# Stepwise substitutions in an antibody Fv against a UPF0033 domain-containing protein

The target is a UPF0033 domain-containing protein from Synechococcales. The structures and outcomes in this document are computed by a structural model; they are likely, but none has been verified by measurement.

Target sequence: MSASWADGNPDAQLDLRGIACPLNFIRTKLALERLVPGQILQVDLDRGEPQQQVTQGLESAGHGVTCCDHPEQQGAVRLQVRCHGG

Starting binder, an antibody Fv with chains VH and VL: VH: EVKLVESGGGLVKPGGSLKLSCAASGFTINSYYMSWVRQTPEKRLEWVATIVVYSGTVYSLDSVKGRFTFFRDNARNTLYLQMSSLRSEDTAMYFCSRDGLATLLGYWGQGTLVTVSS VL: DVLMTQTPLSLPVGLGDQASISCRSSQSFDYDDGDDVLEWYLQKPGQSPKLLIYKAYKRDSGVPDRFSGSGSGTDFTLKISRVEAEDLGVYYCFQIGDYSGTFGGGTKLEIK

Folding the sequences together gives this model.
Amino acid sequence: MSASWADGNPDAQLDLRGIACPLNFIRTKLALERLVPGQILQVDLDRGEPQQQVTQGLESAGHGVTCCDHPEQQGAVRLQVRCHGG
Amino acid sequence: EVKLVESGGGLVKPGGSLKLSCAASGFTINSYYMSWVRQTPEKRLEWVATIVVYSGTVYSLDSVKGRFTFFRDNARNTLYLQMSSLRSEDTAMYFCSRDGLATLLGYWGQGTLVTVSS
Amino acid sequence: DVLMTQTPLSLPVGLGDQASISCRSSQSFDYDDGDDVLEWYLQKPGQSPKLLIYKAYKRDSGVPDRFSGSGSGTDFTLKISRVEAEDLGVYYCFQIGDYSGTFGGGTKLEIK
Repeated sequence: MSASWADGNPDAQLDLRGIACPLNFIRTKLALERLVPGQILQVDLDRGEPQQQVTQGLESAGHGVTCCDHPEQQGAVRLQVRCHGG
Repeated sequence: EVKLVESGGGLVKPGGSLKLSCAASGFTINSYYMSWVRQTPEKRLEWVATIVVYSGTVYSLDSVKGRFTFFRDNARNTLYLQMSSLRSEDTAMYFCSRDGLATLLGYWGQGTLVTVSS
Repeated sequence: DVLMTQTPLSLPVGLGDQASISCRSSQSFDYDDGDDVLEWYLQKPGQSPKLLIYKAYKRDSGVPDRFSGSGSGTDFTLKISRVEAEDLGVYYCFQIGDYSGTFGGGTKLEIK
């Protein structure tokens, strides 16, 4: 049973489709700065390099990341990011 | 504690080569976006490059593409900048930096001086 | 590419005076989700640059409240309400764009 973007309401949402690295990663970090540990940020990203680089940076920082296909756009993904607070 | 120490700067003639090091402690360099920033004698700051986690994909200033190579040695926890075909405008203090909680340039080393002169 | 214009280049000031530094970007990063990705750095004599302000207005940990950032879109301002000797140095704005980052030209804050 795979997780999906419909598993719950995120605490914040961020649409980064069309935004390249490193700006997309920094905007994700700014959004997470507003959250406390355990809260969920939903992030929409272009599939491929943006998805991989942002996911890897977030996981390296200790955040939980689940990735699904975007519900409305084939070339995009939706991340659910569980804030780790450090 | 996060610490970055640059080394390898020196005096070199135009057309020459130099390899800079940025030794990191208190964190694993492969887990963070790492950057190089340089400061000219006129005190102007220039972002030079950012190296992303794991893949090592590099985004760099156009004027250094083809002349500067950036890479990590994870075993030594050290970021390298190999410079070649050096020009006088490359004269600068070179800083390495690690991303911070909400920023790209969150932690800075003390810098290493590169002087390109005849 | 983004061009950052910073004024003034030199700002002589008396201790206790207010100081104001301007940064203008050639390109707006005014996203619908919204934080301006604009930072201010201070480089004190003999030191590396250090973060003061991020997302245009937010002070980094340990930065005194006499520093405030404001602005949006393309026009940003850093204010120091009462300058102290430890505030002297060169101030830089910095903006991250796609594939690159750009610093302003710097403002030297110095004693009159």

Numbering is sequential along each chain, not an antibody scheme. Binder residues carry a VH or VL label; residues without one belong to the target.

The starting design sits on a surface that is mostly helical, where nonpolar side chains (Pro22, Leu23, Phe25, Ile26, Leu30) lie among charged ones (Arg27, Lys29, Glu33, Arg34). VH Tyr33 rests against Phe25, and VH Leu104 covers Pro22 and Ile26. VH Val52, Val53 and Tyr54 lie over Gln53 and Gln56. On the other side, VL Ile96 fills in against Pro22, Leu23 and Ile26, and VL Val37 meets Leu23 and Leu30. Opposite charges pair around this core: VH Asp99 with Lys29, VL Asp33 with Arg27, VL Asp35 with Arg34, and VL Lys55 and Lys58 with Glu33.

Step 1. The substitutions are VH D99W + L101E. In the parent sequence, here the starting design, VH Asp99 forms a salt bridge with Lys29, while VH Leu101 only grazes that lysine. The pair is predicted to weaken binding by a large margin, so the parent sequence stays. Neither new side chain settles into a position the model can vouch for. Tryptophan has no negative charge to offer Lys29, which may explain part of the loss, but the two changes cannot be separated.

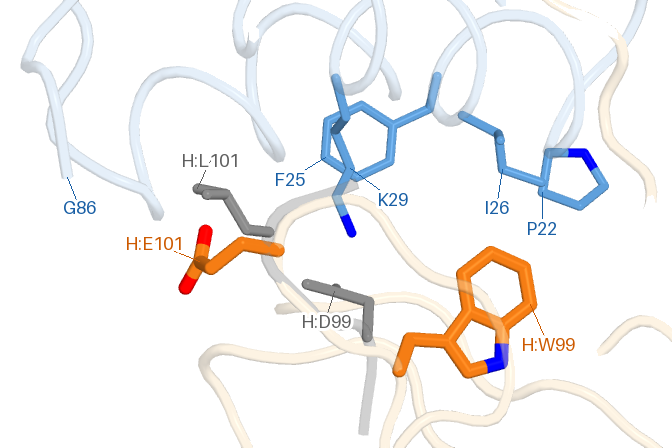
Close-up of VH D99W + L101E with Pro22, Phe25, Ile26, Lys29 and Gly86; the old side chains are gray, the new ones orange and the target's residues blue. Each close-up shows one of several predicted models, with close polar atoms joined by dashes; a bond that most other predictions lack is treated as absent in the text.

Step 2. The substitution is VH D99E, at the residue whose salt bridge holds Lys29. The variant's engagement with the target likely intensifies, and it becomes the parent sequence. VH Glu99 keeps the salt bridge and also lies against Phe25, while VH Tyr59 gives up a hydrogen bond to Glu49. Glutamate carries the same charge on a longer side chain, which probably lets it serve both neighbors.

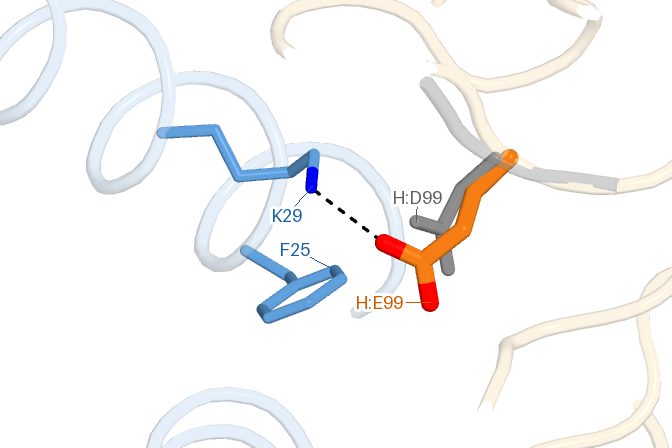
Close-up of VH D99E with Phe25 and Lys29.

Step 3. The substitutions are VH L101R + VL D98E. VH Leu101 hydrogen-bonds to Lys29 through its backbone; VL Asp98 touches Ala20 and uses its side chain to hydrogen-bond to that residue's backbone. Adding both to the binder should make binding tighter, and the pair is carried forward. VH Arg101 keeps the backbone bond and gains a salt bridge with Glu33. VL Glu98 keeps its bond to Ala20 and now also reaches Ile19 and Leu23, and VL Gly97 gains a backbone-to-backbone bond with Leu23. The added charge pair and the longer acid both plausibly help, though their shares are unknown.

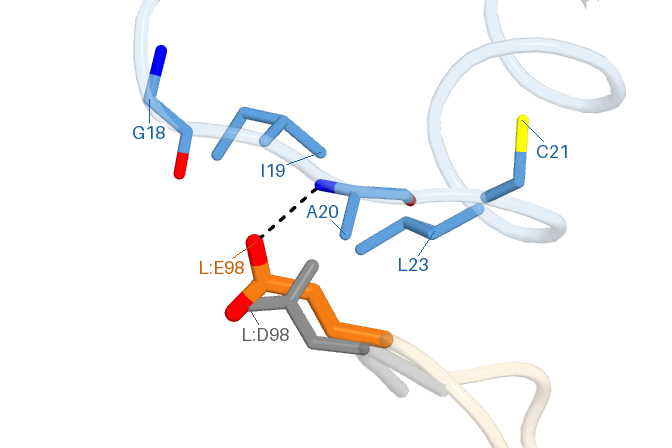
Close-up of VL D98E with Gly18, Ile19, Ala20, Cys21 and Leu23.

Step 4. The substitutions are VH G100E + VL G97T. Both glycines work through their backbones: VH Gly100 hydrogen-bonds to Lys29, and VL Gly97 to the backbone of Leu23. Against the target, the variant is predicted to perform worse than the parent sequence, which is kept. VH Glu100 finds no lasting partner, and VL Thr97 merely brushes Pro22 and Leu23. VL Glu98 loses its hold on Ala20, although VH Ala102 now meets Lys29. Added side-chain bulk may disturb these close backbone contacts; which glycine matters more is unresolved.

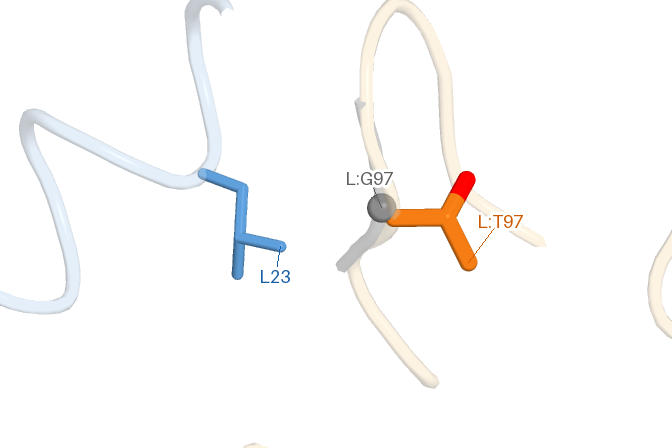
Close-up of VL G97T with Leu23.

Step 5. The substitution is VH Y33M. VH Tyr33 lies against Phe25, and its side chain hydrogen-bonds to the backbone of Gln53. The change is predicted to weaken binding, and the parent sequence stands. VH Met33 touches Pro22 and Phe25 without that hydrogen bond. VH Tyr54 and Ser55 pick up bonds to Gln53 and Glu49, but VH Tyr59 loses its bond to Gln53, VH Glu99 leaves Phe25 and VH Leu104 leaves Ile26. Methionine has no aromatic ring to set against Phe25, a likely part of the cost.

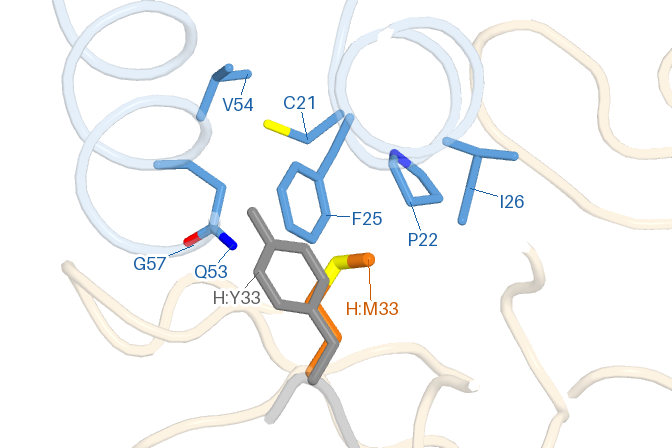
Close-up of VH Y33M with Cys21, Pro22, Phe25, Ile26, Gln53, Val54 and Gly57.

Step 6. The substitutions are VH Y33E + VL Y31I. VH Tyr33 has the contacts just described, and VL Tyr31 lies along Arg27. The variant's engagement with the target likely fades, and severely; the parent sequence is unchanged. The model cannot place either new side chain reliably. A charged glutamate is a poor substitute for an aromatic ring beside nonpolar Phe25, but the share owed to VL Ile31 is unknown.

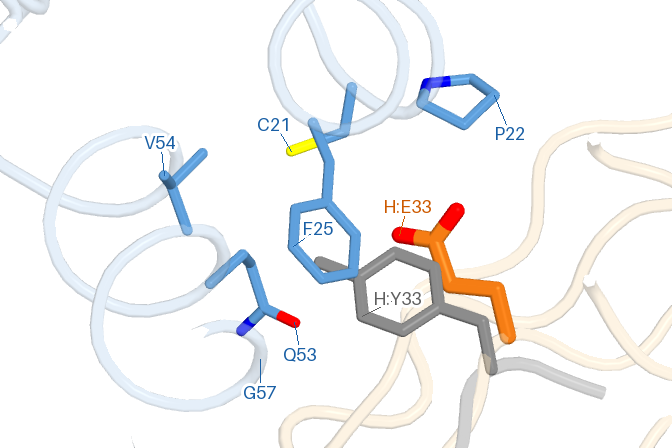
Close-up of VH Y33E with Cys21, Pro22, Phe25, Gln53, Val54 and Gly57.

Step 7. The substitutions are VH S55K + Y59P. VH Ser55 scarcely meets Gln56, whereas VH Tyr59 covers Cys21 and Gln53 and hydrogen-bonds to Gln53. Adding the pair to the binder should make binding no different, and the parent sequence is retained. VH Lys55 has no stable contact, and VH Pro59 rests on Pro22. VH Tyr33, Thr50 and Val52 gain contacts with Cys21 or Pro22, while VL Ile96, Gly97 and Glu98 each lose one. The new nonpolar contacts may offset what the tyrosine gave.

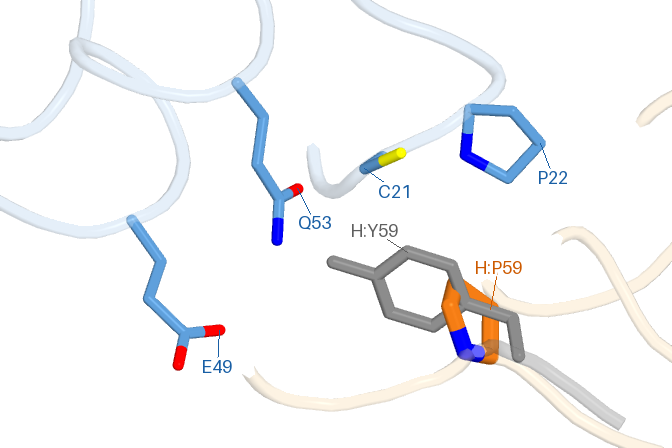
Close-up of VH Y59P with Cys21, Pro22, Glu49 and Gln53.

Step 8. The substitution is VH Y33T, again replacing the tyrosine that meets Phe25 and the backbone of Gln53. Against the target, the variant is predicted to perform far worse than the parent sequence, which stays. VH Thr33 holds nothing steadily. VH Thr57 gains hydrogen bonds to Glu49 and Gln53, but VH Tyr59 loses its own to Gln53, VL Ile96 leaves Pro22 and VL Gly97 lets go of Leu23. Threonine is probably too small, and lacks the ring, to cover Phe25.

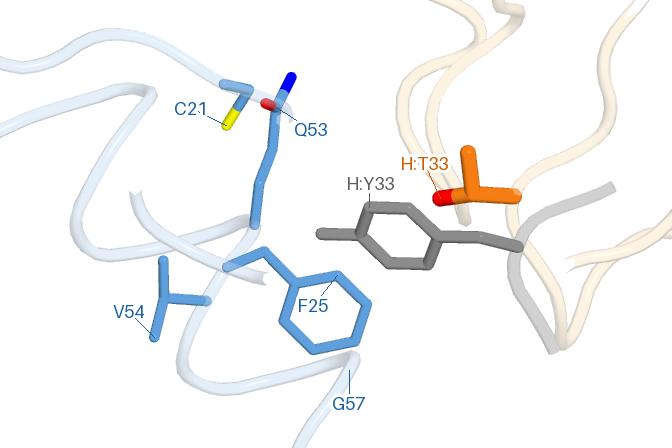
Close-up of VH Y33T with Cys21, Phe25, Gln53, Val54 and Gly57.

Step 9. The substitutions are VL Y31D + E98D. VL Tyr31 lies along Arg27; VL Glu98 spans Ile19, Ala20 and Leu23 and bonds to the backbone of Ala20. The pair is predicted to weaken binding, and the parent sequence is kept. VL Asp31 still meets Arg27, but VL Asp98 only skims Ala20 and Leu23. VL Phe29 gains contacts with Leu23 and Arg27, while VL Asp33 loses its salt bridge with Arg27 and VL Gly97 its bond to Leu23. The shorter acid at VL 98 likely reaches less of the surface, though the effect of VL Asp31 is not isolated.

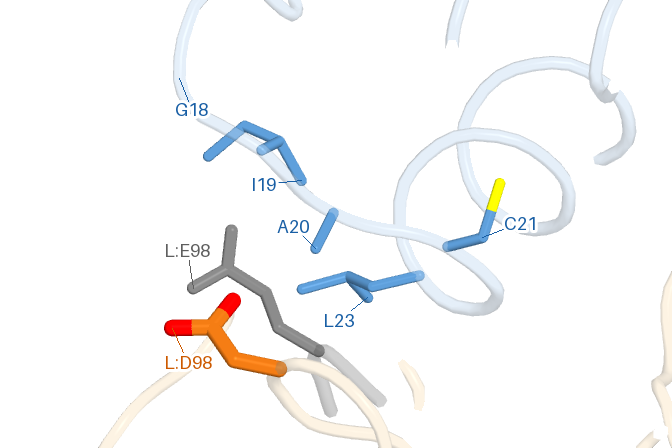
Close-up of VL E98D with Gly18, Ile19, Ala20, Cys21 and Leu23.

Step 10. The substitutions are VH Y33F + VL Y99G. VH Tyr33 meets Phe25 and the backbone of Gln53; VL Tyr99 covers Ala20 and shares a backbone-to-backbone hydrogen bond with Cys21. The variant's engagement with the target likely intensifies, and it becomes the parent sequence. VH Phe33 lies against Cys21 and Phe25 without the bond to Gln53. VL Gly99 keeps its backbone bond but not the contact with Ala20, and VL Val37 now reaches Leu30. Phenylalanine retains the aromatic ring, so the hydroxyl seems dispensable here, at least in this pairing.

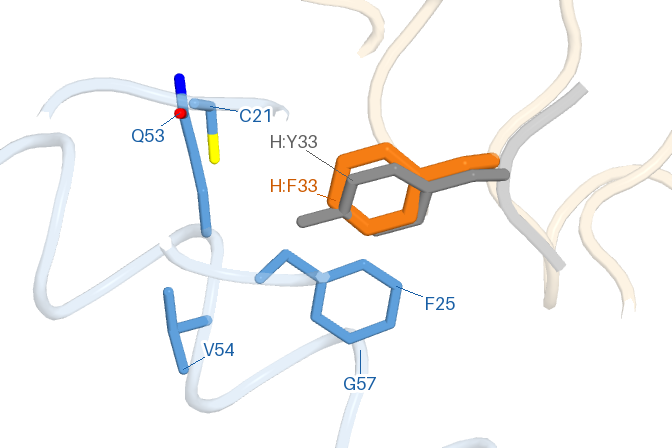
Close-up of VH Y33F with Cys21, Phe25, Gln53, Val54 and Gly57.

Step 11. The substitution is VL D35R. VL Asp35 touches Leu30 and forms a salt bridge with Arg34. Adding the arginine to the binder should make binding weaker, so the parent sequence remains. VL Arg35 has no lasting contact. VL Asp36 picks up a salt bridge with Arg27 and touches Leu30, but VL Asp33 loses its hold on Leu14 and Arg27, and VL Val37 leaves Leu30. The reversed charge would repel Arg34 rather than attract it, the likeliest cause.

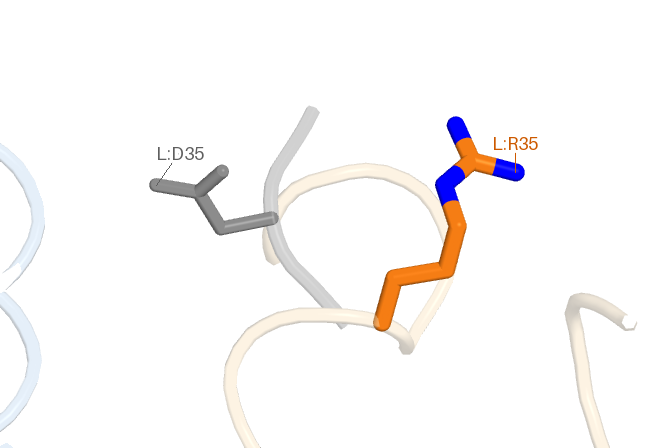
Close-up of VL D35R, with the old binder laid onto the new pose; no target residue is close enough to be drawn.

Step 12. The substitutions are VL Y31R + I96D. VL Tyr31 meets Leu23 and Arg27, and VL Ile96 is set among Pro22, Leu23 and Ile26. Against the target, the variant is predicted to perform far worse than the parent sequence, which is kept. Neither replacement takes up a dependable position. A charged aspartate suits that nonpolar cluster poorly, a probable contributor, though VL Arg31 may also do harm.

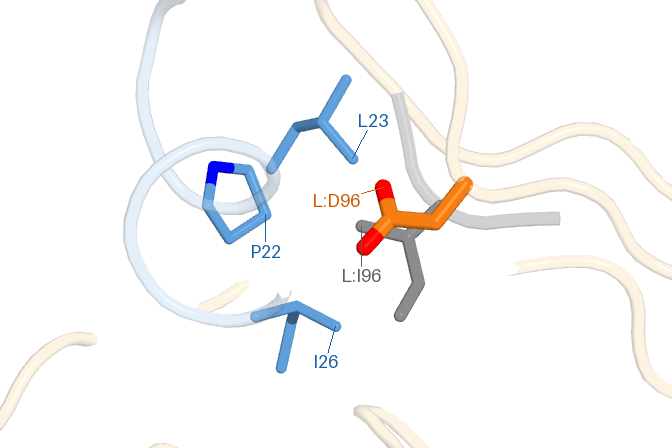
Close-up of VL I96D with Pro22, Leu23 and Ile26.

Step 13. The substitutions are VH F33W + T57D. VH Phe33 lies against Cys21 and Phe25; VH Thr57 makes only marginal contact with Glu49 and Gln53. The pair is predicted to weaken binding strongly, and the parent sequence stays. VH Trp33 touches more than before, adding Pro22 and Gln53, and VH Asp57 hydrogen-bonds to Gln53. Yet VL Val37, Gly97 and Glu98 lose contacts with Leu30, Leu23 and Ala20. VH Asp57 also sits near Glu49, where like charges should repel; how much VH Trp33 adds to the loss is unclear.

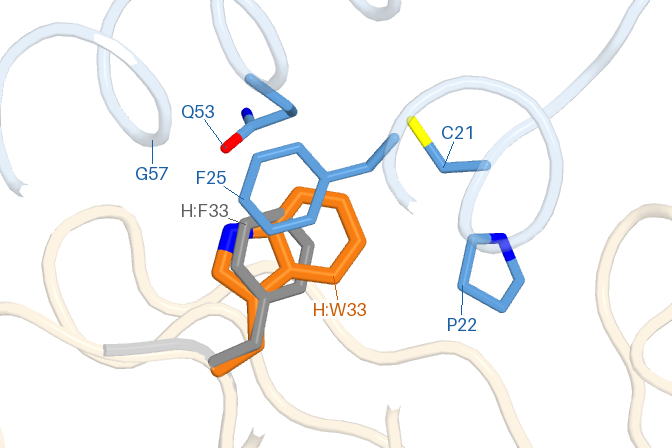
Close-up of VH F33W with Cys21, Pro22, Phe25, Gln53 and Gly57.

Step 14. The substitution is VL G99W, at the glycine that bonds backbone to backbone with Cys21. The variant's engagement with the target likely fades, and the parent sequence is unchanged. VL Trp99 keeps that bond and covers Ala20, but VL Val37 loses Leu30 and VL Gly97 loses its bond to Leu23. The bulk of the tryptophan may cost more among its neighbors than it earns on Ala20.

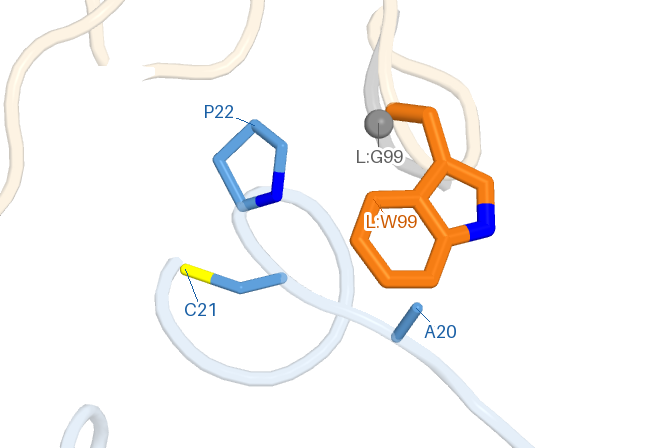
Close-up of VL G99W with Ala20, Cys21 and Pro22.

Step 15. The substitutions are VL D32N + D33T. VL Asp32 has no stable contact, while VL Asp33 touches Leu14 and forms a salt bridge with Arg27. Adding the pair to the binder should make binding no different, and the parent sequence is retained. VL Asn32 is equally idle, and VL Thr33 just grazes Leu14. VL Val37 leaves Leu30, but VL Phe29 gains Leu23 and a backbone bond to Arg27, and VL Tyr31 reaches Ile19. These gains may make up for the lost charge pair.

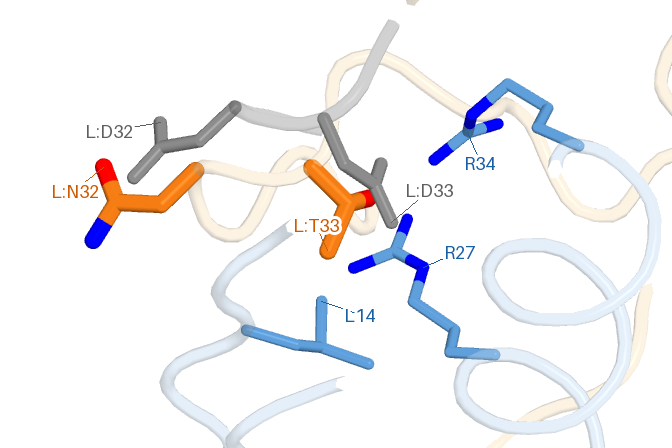
Close-up of VL D32N + D33T with Leu14, Arg27 and Arg34.

Step 16. The substitutions are VH F33L + VL E98L. VH Phe33 meets Cys21 and Phe25; VL Glu98 covers Ile19, Ala20 and Leu23 and bonds to the backbone of Ala20. Against the target, the variant is predicted to perform far worse than the parent sequence, which stays. VH Leu33 still meets Cys21 and Phe25, but VL Leu98 has only slight contact with Ile19 and Leu23. VL Val37, Ile96 and Gly97 also lose contacts. Leucine's side chain cannot hydrogen-bond to Ala20, one probable cost, though the loss of the ring at VH 33 may count too.

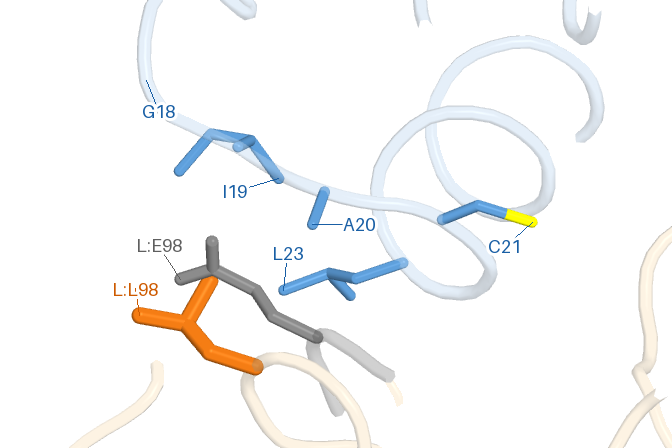
Close-up of VL E98L with Gly18, Ile19, Ala20, Cys21 and Leu23.

Step 17. The substitution is VL S100F, at a serine on the fringe of Pro22. The change is predicted to weaken binding, and the parent sequence is kept. VL Phe100 finds no steady contact, while VL Tyr31 loses Leu23, VL Val37 loses Leu30 and VL Ile96 loses Pro22. The large ring may unsettle its neighbors without gaining a place of its own.

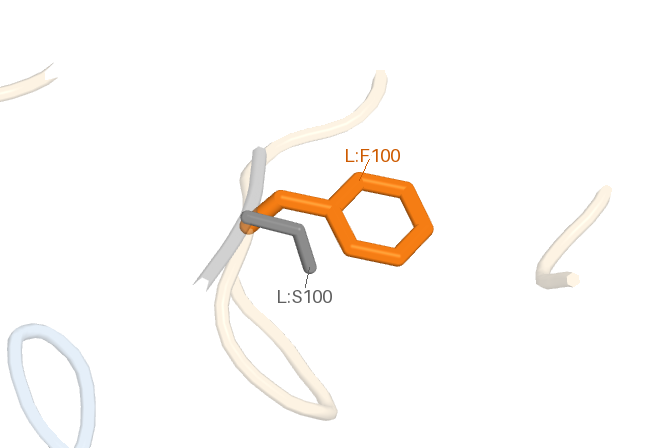
Close-up of VL S100F; no target residue is close enough to be drawn.

Step 18. The substitution is VH S31Q, at a serine that lightly touches Ser60. The variant's engagement with the target likely remains steady, and the parent sequence is not replaced. VH Gln31 touches Ser60 just as lightly. One polar side chain takes the place of another at the margin, so little change is unsurprising.

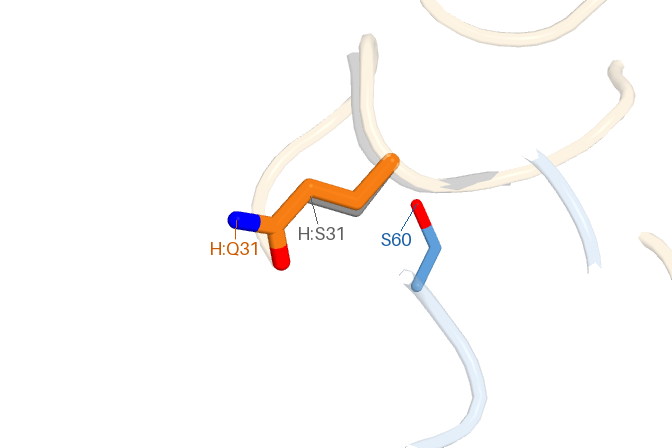
Close-up of VH S31Q with Ser60.

The best design overall is the one from step 10. It differs from the start by VH Y33F, D99E and L101R and by VL D98E and Y99G, and is predicted to bind far better. In its final model, VH Arg101 bonds through its side chain to the backbone of Gly85.

Final binder: VH: EVKLVESGGGLVKPGGSLKLSCAASGFTINSYFMSWVRQTPEKRLEWVATIVVYSGTVYSLDSVKGRFTFFRDNARNTLYLQMSSLRSEDTAMYFCSREGRATLLGYWGQGTLVTVSS VL: DVLMTQTPLSLPVGLGDQASISCRSSQSFDYDDGDDVLEWYLQKPGQSPKLLIYKAYKRDSGVPDRFSGSGSGTDFTLKISRVEAEDLGVYYCFQIGEGSGTFGGGTKLEIK

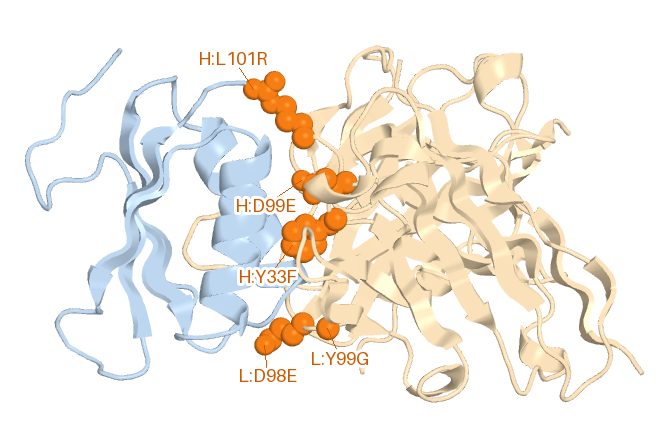
The whole final complex, with the target pale blue, the binder pale orange and the side chains that differ from the start shown as orange spheres.

What this target wants from a binder is a nonpolar core ringed by matched charges. At VH 33 the predictions favor an aromatic side chain against Phe25, with phenylalanine in the best design. Methionine and threonine each lose on their own; glutamate, leucine and tryptophan lose only in pairs, so their verdicts are less certain.

At VH 99 the predictions favor an acid for Lys29, glutamate over aspartate. At VL 35 they favor keeping aspartate for Arg34 and avoiding a positive charge. At VL 98 glutamate looks best for Ala20 and its neighbors, though every test there came with another change. VL Ile96 appears to need a nonpolar side chain, on similarly shared evidence. VH Arg101 belongs to a winning pair, but its own worth is not isolated.

Small residues also matter. The predictions favor glycine over tryptophan at VL 99 and serine over phenylalanine at VL 100, and they suggest leaving VH Gly100 and VL Gly97 alone. VH 31 tolerates a polar swap, and the paired changes at VH 55 and 59, and at VL 32 and 33, are about neutral.

Above all, avoid charge in the nonpolar core, like charges facing each other, and bulk where the backbone makes the contact. A longer list of contacts does not by itself promise a better design.